Scientist: The target is a GCN5 family acetyltransferase from an unclassified Curtobacterium: MISAEPFDAPDAQRLRAAQRIEIDSTYGRDTEPGEKPTAESITAFFLARDAAGTPLGCGGLREIEDGIVEIKRMYVRSEARGIGVATAILRQLEESARELGSPAVVLETGTEQRRAIAFYEREGFTRIANFGPYRGAPLSVCYSKIL

The starting design is a 73-residue minibinder: SRKERIEKRIKYLKALLKYKIWELQAAIDDLKIAKGLGKAPPSFVAKNARDQKRLIAQIASLKKQIAEQEAKL

In silico complex, binder last:
């Protein structure tokens, strides 16, 4: 089950913290370029929960310029991977982007995030040049999907 | 209104144009990096060239479509 929830709700904070720990363990420290998303900068934020209400994953959108929307904080707990949770969150993010009038969504991910890259490519994302704060960031690759 | 529909179409096409330009830049950069690392076999170079040609044509088409819509205002 996917539902819109506040970016700063307790379960959202726990999922985002879990994501930060996993990413930081891969790179040794926080290497995220640019401004981190905030409750004010996030246009939409969603959680996936199982039937018991256990949070399984999350993802959000922020608008960055002129109708361009970026996916941020896409994360699924390791215990919940491989059962379609990421796809369900992504479908909700794409629908939310269409409601905003955007022709596409963009994202950045780490060059070593092989599972994420494979997932986005399967879901129809195409490599694009690094944009905005990701320009010249050697640990970043960027993708877009036309909706 | 008619004007509002045209303006929304122009905004949409301009966003698509930006995304296509970003795709082309990535294809150009990918080829340059692959050649610098000695990892650009002929099949990769050929596919990359086809992709760049397709993207250049798509960009030209989008620019024409934008100009056509702007002329209606």
């Amino acid at each position: 089950m996917i539902s819109a929830e506040p970016f700063d709700a307790p379960d959202a904070q726990r999922l985002r913290a879990a994501q930060r720990i996993e990413i930081d363990s891969t790179y040794g420290r926080d290497t995220e370029p640019g401004e981190k998303p905030t409750a004010e900068s996030i246009t939409a934020f969603f959680l996936a929960r199982d039937a018991a209400g256990t949070p399984l994953g999350c993802g959000g959108l922020r608008e960055i310029e002129d109708g361009i929307v970026e996916i941020k904080r896409m994360y699924v707990r390791s215990e919940a991977r491989g059962i379609g949770v990421a796809t369900a969150i992504l479908r909700q993010l794409e629908e939310s982007a269409r409601e905003l009038g955007s022709p596409a969504v963009v994202l950045e991910t780490g060059t070593e995030q092989r599972r994420a890259i494979a997932f986005y490519e399967r879901e129809g994302f195409t490599r694009i040049a690094n944009f905005g704060p990701y320009r010249g960031a050697p640990l970043s690759v960027c993708y877009s999907k036309i909706l | 209104s008619r004007k509002e529909r045209i303006e929304k179409r122009i905004k949409y096409l301009k966003a698509l144009l930006k995304y296509k330009i970003w795709e082309l830049q990535a294809a150009i950069d990918d080829l340059k990096i692959a050649k610098g690392l000695g990892k650009a076999p002929p099949s990769f170079v050929a596919k990359n060239a086809r992709d760049q040609k397709r993207l250049i044509a798509q960009i030209a088409s989008l620019k024409k479509q934008i100009a056509e819509q702007e002329a209606k205002l």

Where do they meet?

Colleague: The binder's first helix lies across target strands and loops. Binder Y12, A15 and L16 gather around target P103, while Y19 touches I68, P103, A104 and V106. Binder W22, E23, Q25 and A26 cover target residues 126 to 131, and K18 and D30 form salt bridges. All structures and outcomes here are computed, not measured.

Scientist: In the first round, imagine the binder with Y12K and A15V. How does its affinity compare?

Colleague: Predicted affinity is lower. Both original residues rest on target P103, and the variant has no reliable pose. Losing a ring or crowding the proline could be responsible, but the pair cannot separate them.

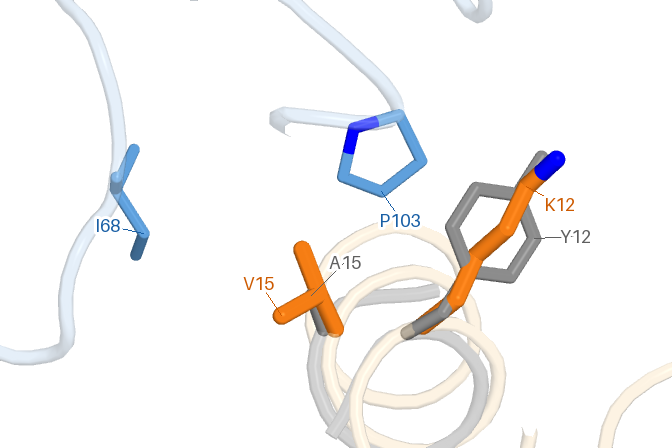
Y12K and A15V near target I68 and P103, with old side chains gray, new ones orange and target residues blue. Dashes in these pictures mark polar contacts in a single prediction; a bond that most other predictions lack is treated as absent in the text.

Scientist: Is D30N a gain or a loss?

Colleague: Seemingly a wash in the prediction. The salt bridge to target R127 gives way to a glancing touch from neutral asparagine, suggesting that the charge pair contributes little.

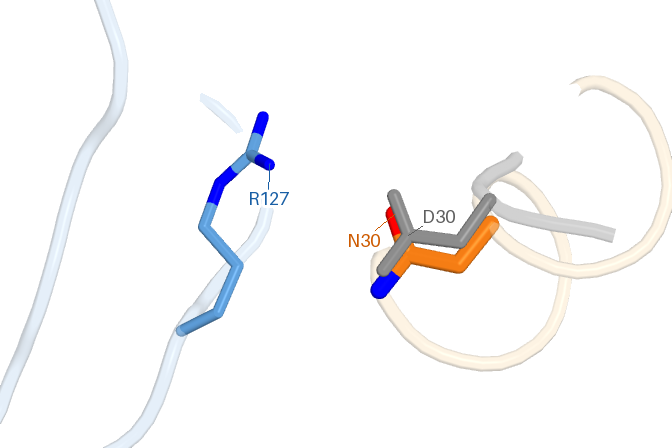
D30N beside target R127.

Scientist: Does the binder bind better with Y12N?

Colleague: No, it is predicted to bind worse. Tyrosine lies against target P103, whereas the asparagine variant cannot be placed with confidence. Aromatic rings stack well on proline, and a small amide probably cannot substitute.

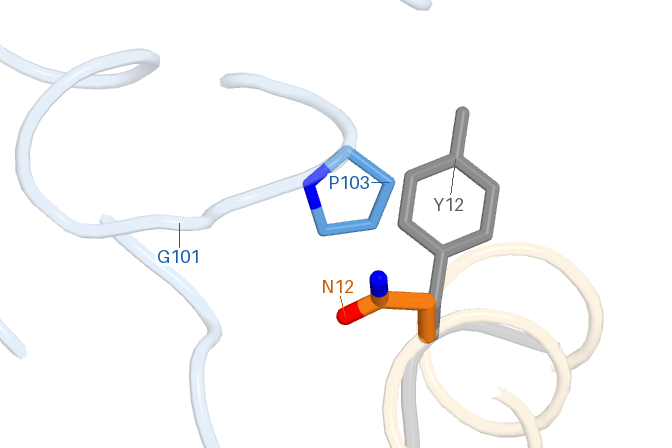
Y12N overlaid on the earlier pose, near target G101 and P103.

Scientist: Suppose only W22T differs from the running best. What happens to affinity?

Colleague: It is expected to fall. Tryptophan contacts target I128 and F131, and its backbone hydrogen-bonds to that of A129. Threonine leaves the pose uncertain, plausibly because it covers far less nonpolar surface.

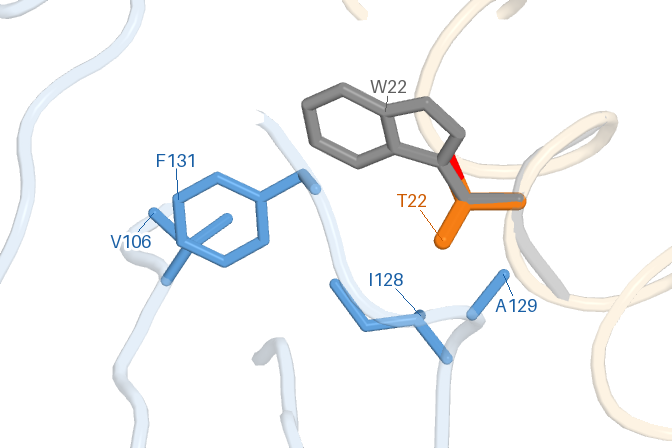
W22T overlaid on the earlier pose, near target V106, I128, A129 and F131.

Scientist: Would you call A15Y a gain or a loss?

Colleague: A predicted loss. Alanine sits against target P103, and no dependable pose emerges with tyrosine. There may be room for little more than a methyl group.

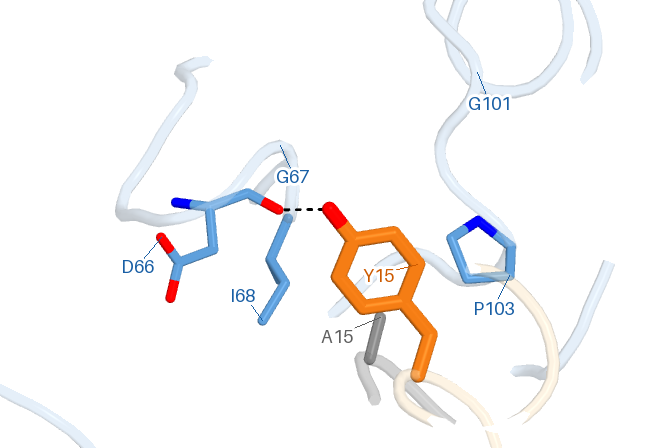
A15Y near target D66, G67, I68, G101 and P103.

Scientist: Does binding improve with Y19E and E23D together?

Colleague: No, modelled binding worsens, with no trustworthy pose. Binder Y19 occupies a hydrophobic patch, and E23 leans on target T126 and I128. Burying a charge at 19 could be costly, though either replacement might be responsible.

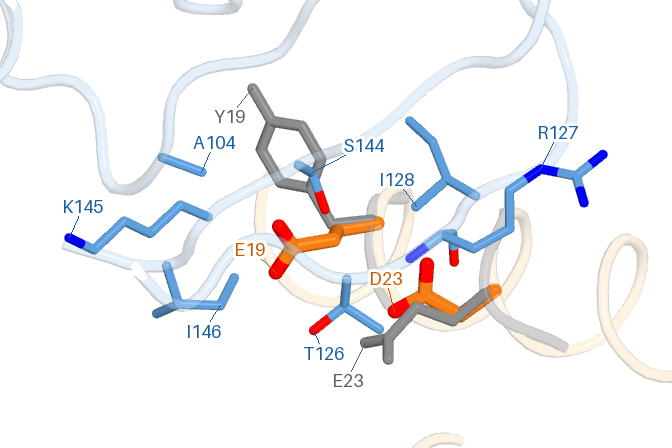
Y19E and E23D overlaid on the earlier pose, near target A104, T126 to I128 and S144 to I146.

Scientist: Picture E23D with A26Q. Where does affinity stand?

Colleague: Lower, by prediction. Both original residues touch target I128, with A26 also against R127. The variant's placement is unresolved, and this pairing cannot tell us what glutamine does alone.

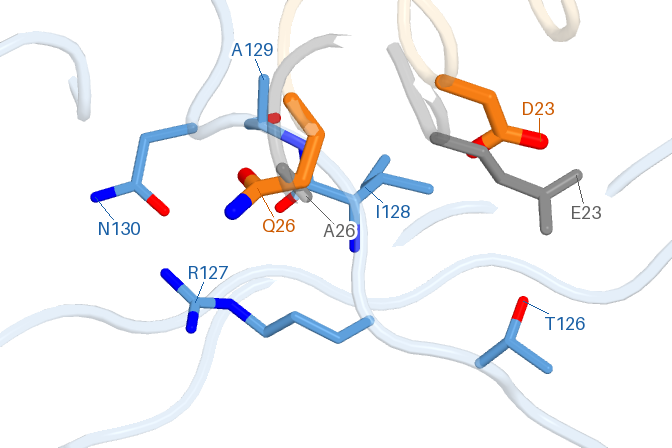
E23D and A26Q beside target residues T126 to N130.

Scientist: Is W22V a gain or a loss?

Colleague: A computed loss, again without a secure pose. Valine is nonpolar yet fares like threonine, so covering target I128 and F131 seems to take size as well. Both replacements are also beta-branched, which suits helices less well.

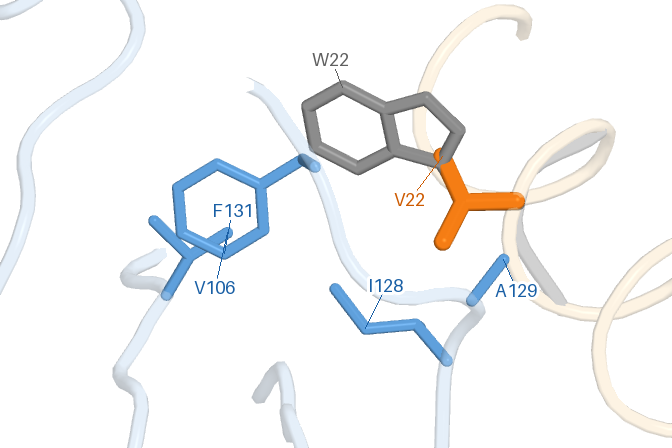
W22V overlaid on the earlier pose, near target V106, I128, A129 and F131.

Scientist: Does K18H make it bind better?

Colleague: No, worse in the prediction. Lysine forms a salt bridge with target E65, while histidine leaves the pose in doubt. Being shorter and mostly neutral, it is probably a poor partner for that acidic edge.

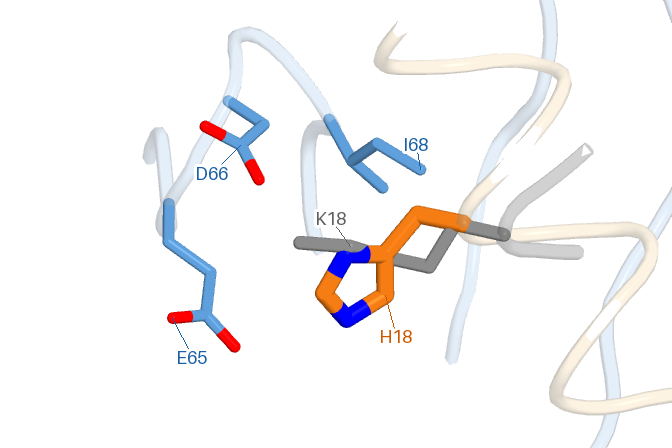
K18H near target E65, D66 and I68.

Scientist: Imagine K35I as the only change. How does affinity compare?

Colleague: Predicted affinity is comparable. Neither residue keeps a steady hold on the target. Binder K11 picks up a contact with target D66, to no evident benefit.

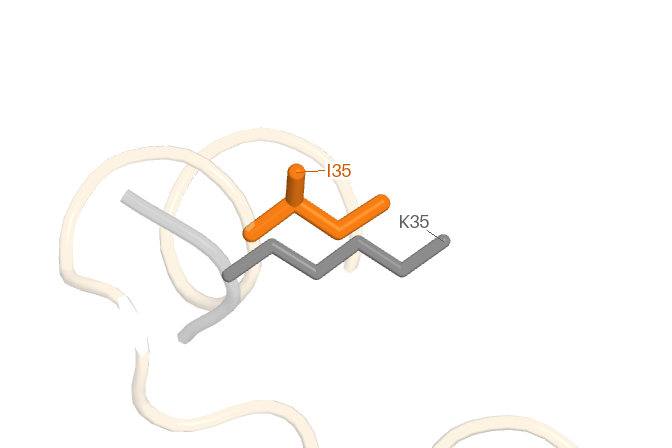
K35I, with no target residue close enough to draw.

Scientist: Is E23D on its own a gain or a loss?

Colleague: A predicted loss, with no convincing pose. The charge is unchanged, so glutamate's extra methylene may be needed to reach target T126 and I128, or aspartate may weaken the helix. This replacement could account for both earlier losses that include it.

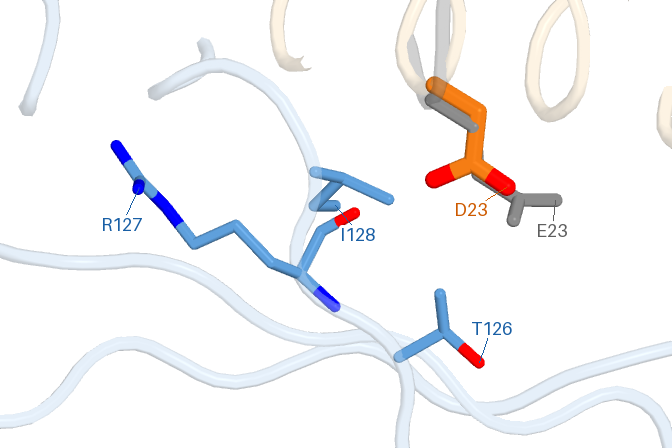
E23D overlaid on the earlier pose, near target T126, R127 and I128.

Scientist: Does it bind better with Y19M and Q25N?

Colleague: No, about the same in the model. Methionine keeps target I68, A104 and V106, trading P103 for I146, while asparagine only grazes A129, where glutamine rests. The patch seems to accept a flexible nonpolar chain, though the two effects could offset each other.

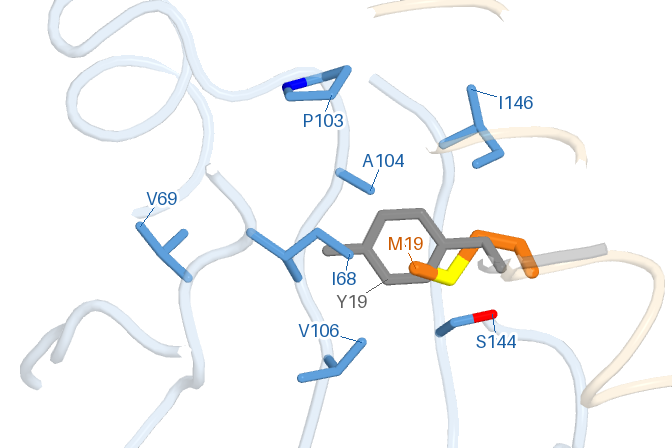
Y19M among target I68, V69, P103, A104, V106, S144 and I146.

Scientist: Take a version with A27L alone. What of its affinity?

Colleague: Predicted affinity is higher, making this the running best. Neither residue steadily touches the target. Elsewhere, binder A15 gains target G67, Y19 hydrogen-bonds to the V69 backbone, and A26 loses R127. Leucine may adjust how the helix sits, but the contacts offer no direct explanation.

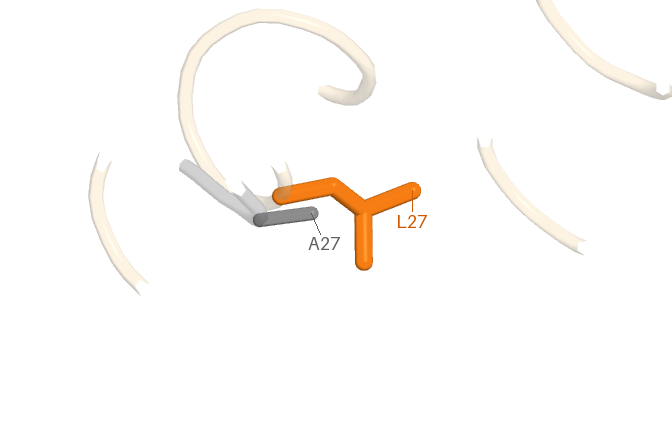
A27L, with no target residue near enough to show.

Scientist: Is adding Y19F a gain or a loss?

Colleague: A large predicted gain, and it is carried forward. Tyrosine's hydrogen bonds to the target V69 and A104 backbones disappear. Phenylalanine keeps A104, V106 and S144, and exchanges I68 and P103 for I146.

The pose shifts too. Binder Y12 hydrogen-bonds to the target L147 backbone, K18 switches its salt bridge from E65 to D66, and W22 leaves I128 and hydrogen-bonds to E65. My inference is that removing the hydroxyl frees the ring to settle on the hydrophobic patch, bringing the helix along.

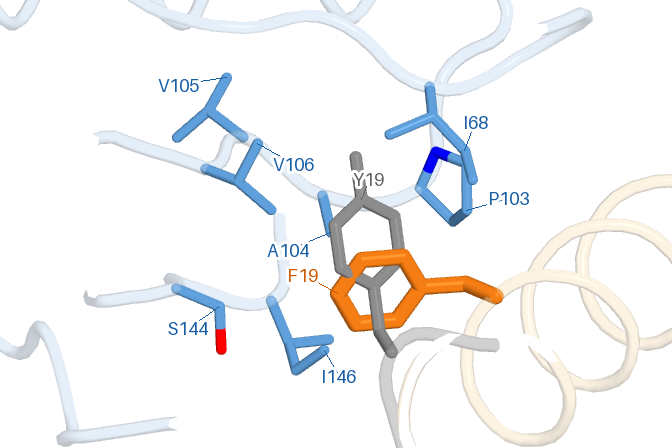
Y19F among target I68, P103, A104, V105, V106, S144 and I146.

Scientist: Does K11A improve binding?

Colleague: No, predicted binding is about the same. In this pose neither lysine nor alanine has a lasting target contact, so there seems little to lose.

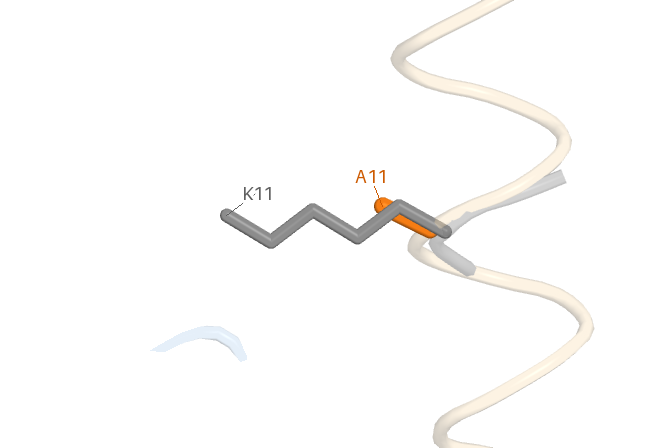
K11A, with no target residue within drawing range.

Scientist: Imagine the running best with A15V and A26P. How does it compare?

Colleague: Predicted affinity is far lower. Valine adds target I68 to its P103 contact, and proline presses on R127, I128 and A129, where alanine only brushes A129 to F131. The pose moves, costing binder Y12 and W22 their hydrogen bonds to L147 and E65, although some older contacts return. Crowding at 15 or a proline-distorted helix could each explain it.

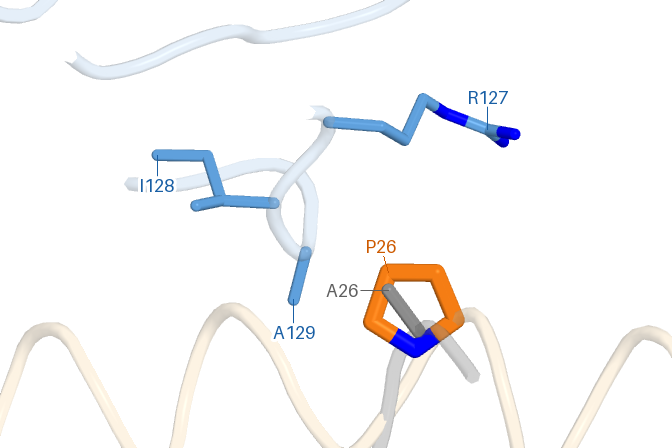
A26P near target R127, I128 and A129, with the old binder laid onto the new pose.

Scientist: Is A15F a gain or a loss?

Colleague: A large predicted loss. The ring reaches target A104 and I146 as well as P103, but the binder shifts. Its Y12 and L16 both lose P103, and the hydrogen bond to L147 goes. Bulk here apparently displaces its neighbours, which fits the tyrosine result.

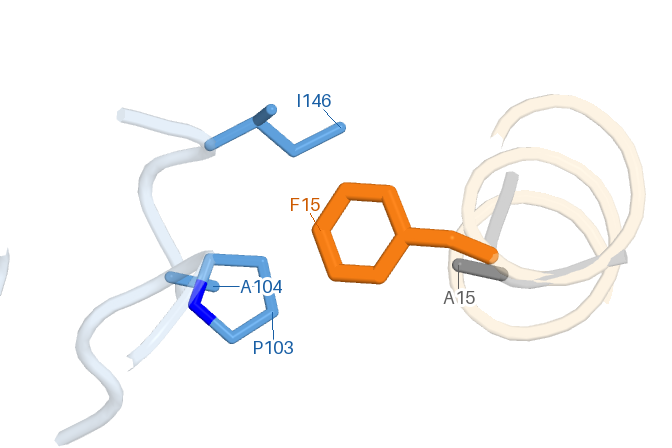
A15F near target P103, A104 and I146, with the old binder laid onto the new pose.

Scientist: Does it bind better with E23K?

Colleague: No, far worse by prediction. Lysine keeps target I128 and adds a hydrogen bond to T126, but the pose changes. Binder F19 loses I146, Y12 loses L147, and K18 swings from D66 back to E65. Since aspartate also fares poorly, glutamate's length and charge may both matter.

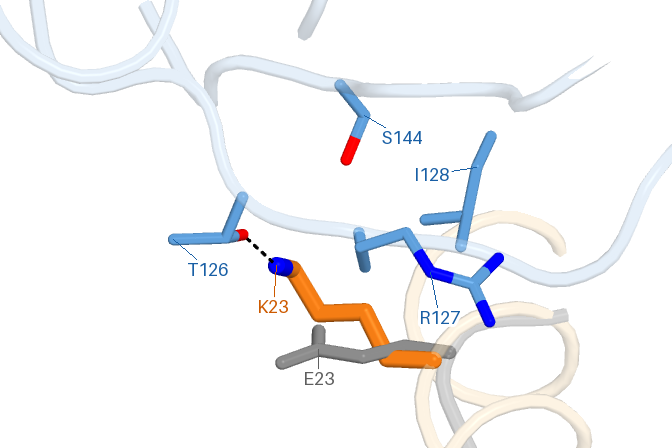
E23K near target T126, R127, I128 and S144, with the old binder laid onto the new pose.

Scientist: Suppose the replacements are A26L and D30Q. How does affinity compare?

Colleague: It is predicted to be higher, and both are kept. Leucine rests on target A129 and F131, which alanine only skims. Glutamine retains aspartate's contact with A129, and binder W22 now also leans on E65. Fuller nonpolar coverage is a plausible reason, but neither replacement is tested alone.

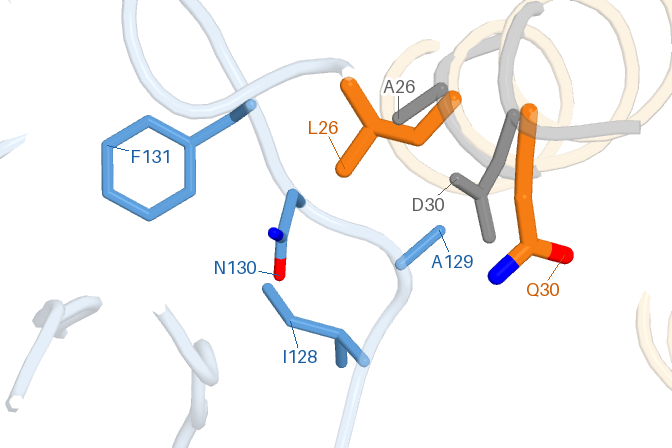
A26L and D30Q beside target I128, A129, N130 and F131.

Scientist: Which design comes out best overall?

Colleague: That last one, carrying Y19F, A26L, A27L and D30Q. Its modelled interface is confident, and its predicted binding is far better than the start's. Its sequence is: SRKERIEKRIKYLKALLKFKIWELQLLIDQLKIAKGLGKAPPSFVAKNARDQKRLIAQIASLKKQIAEQEAKL

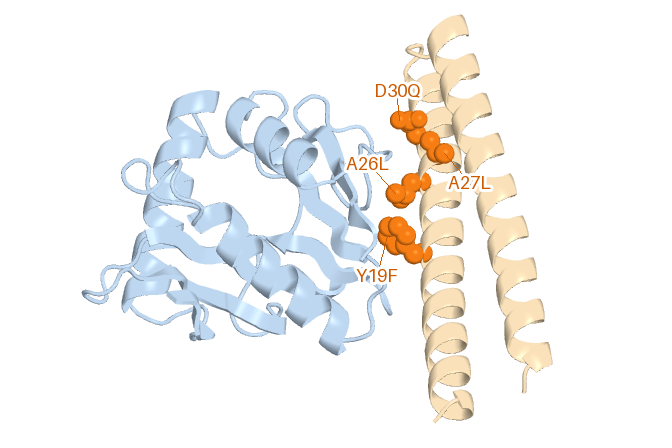
The final complex, with the target pale blue, the binder pale orange and side chains that differ from the start as orange spheres.

Scientist: So what does this target want from a binder?

Colleague: The predictions favor a helix with phenylalanine at 19, on target I68, A104, V106, S144 and I146, and tryptophan at 22, spanning E65 to F131. Around target P103, they favor tyrosine at 12 and a small alanine at 15, alongside L16. Lysine suits 18, facing the acidic E65 and D66, and glutamate suits 23, against I128.

Further along, they favor leucine at 27 and the L26 and Q30 pair, all touching target A129 in the final model. Binder D29 and I33 meet target R135, though neither is varied. Positions 11 and 35 look tolerant.

They disfavor shrinking 12 or 22, bulk at 15, histidine at 18, and aspartate or lysine at 23. Charge at 19 and proline at 26 are suspect, but appear only in pairs. Extra contacts at one residue seem to count for little if they unseat the rest of the helix.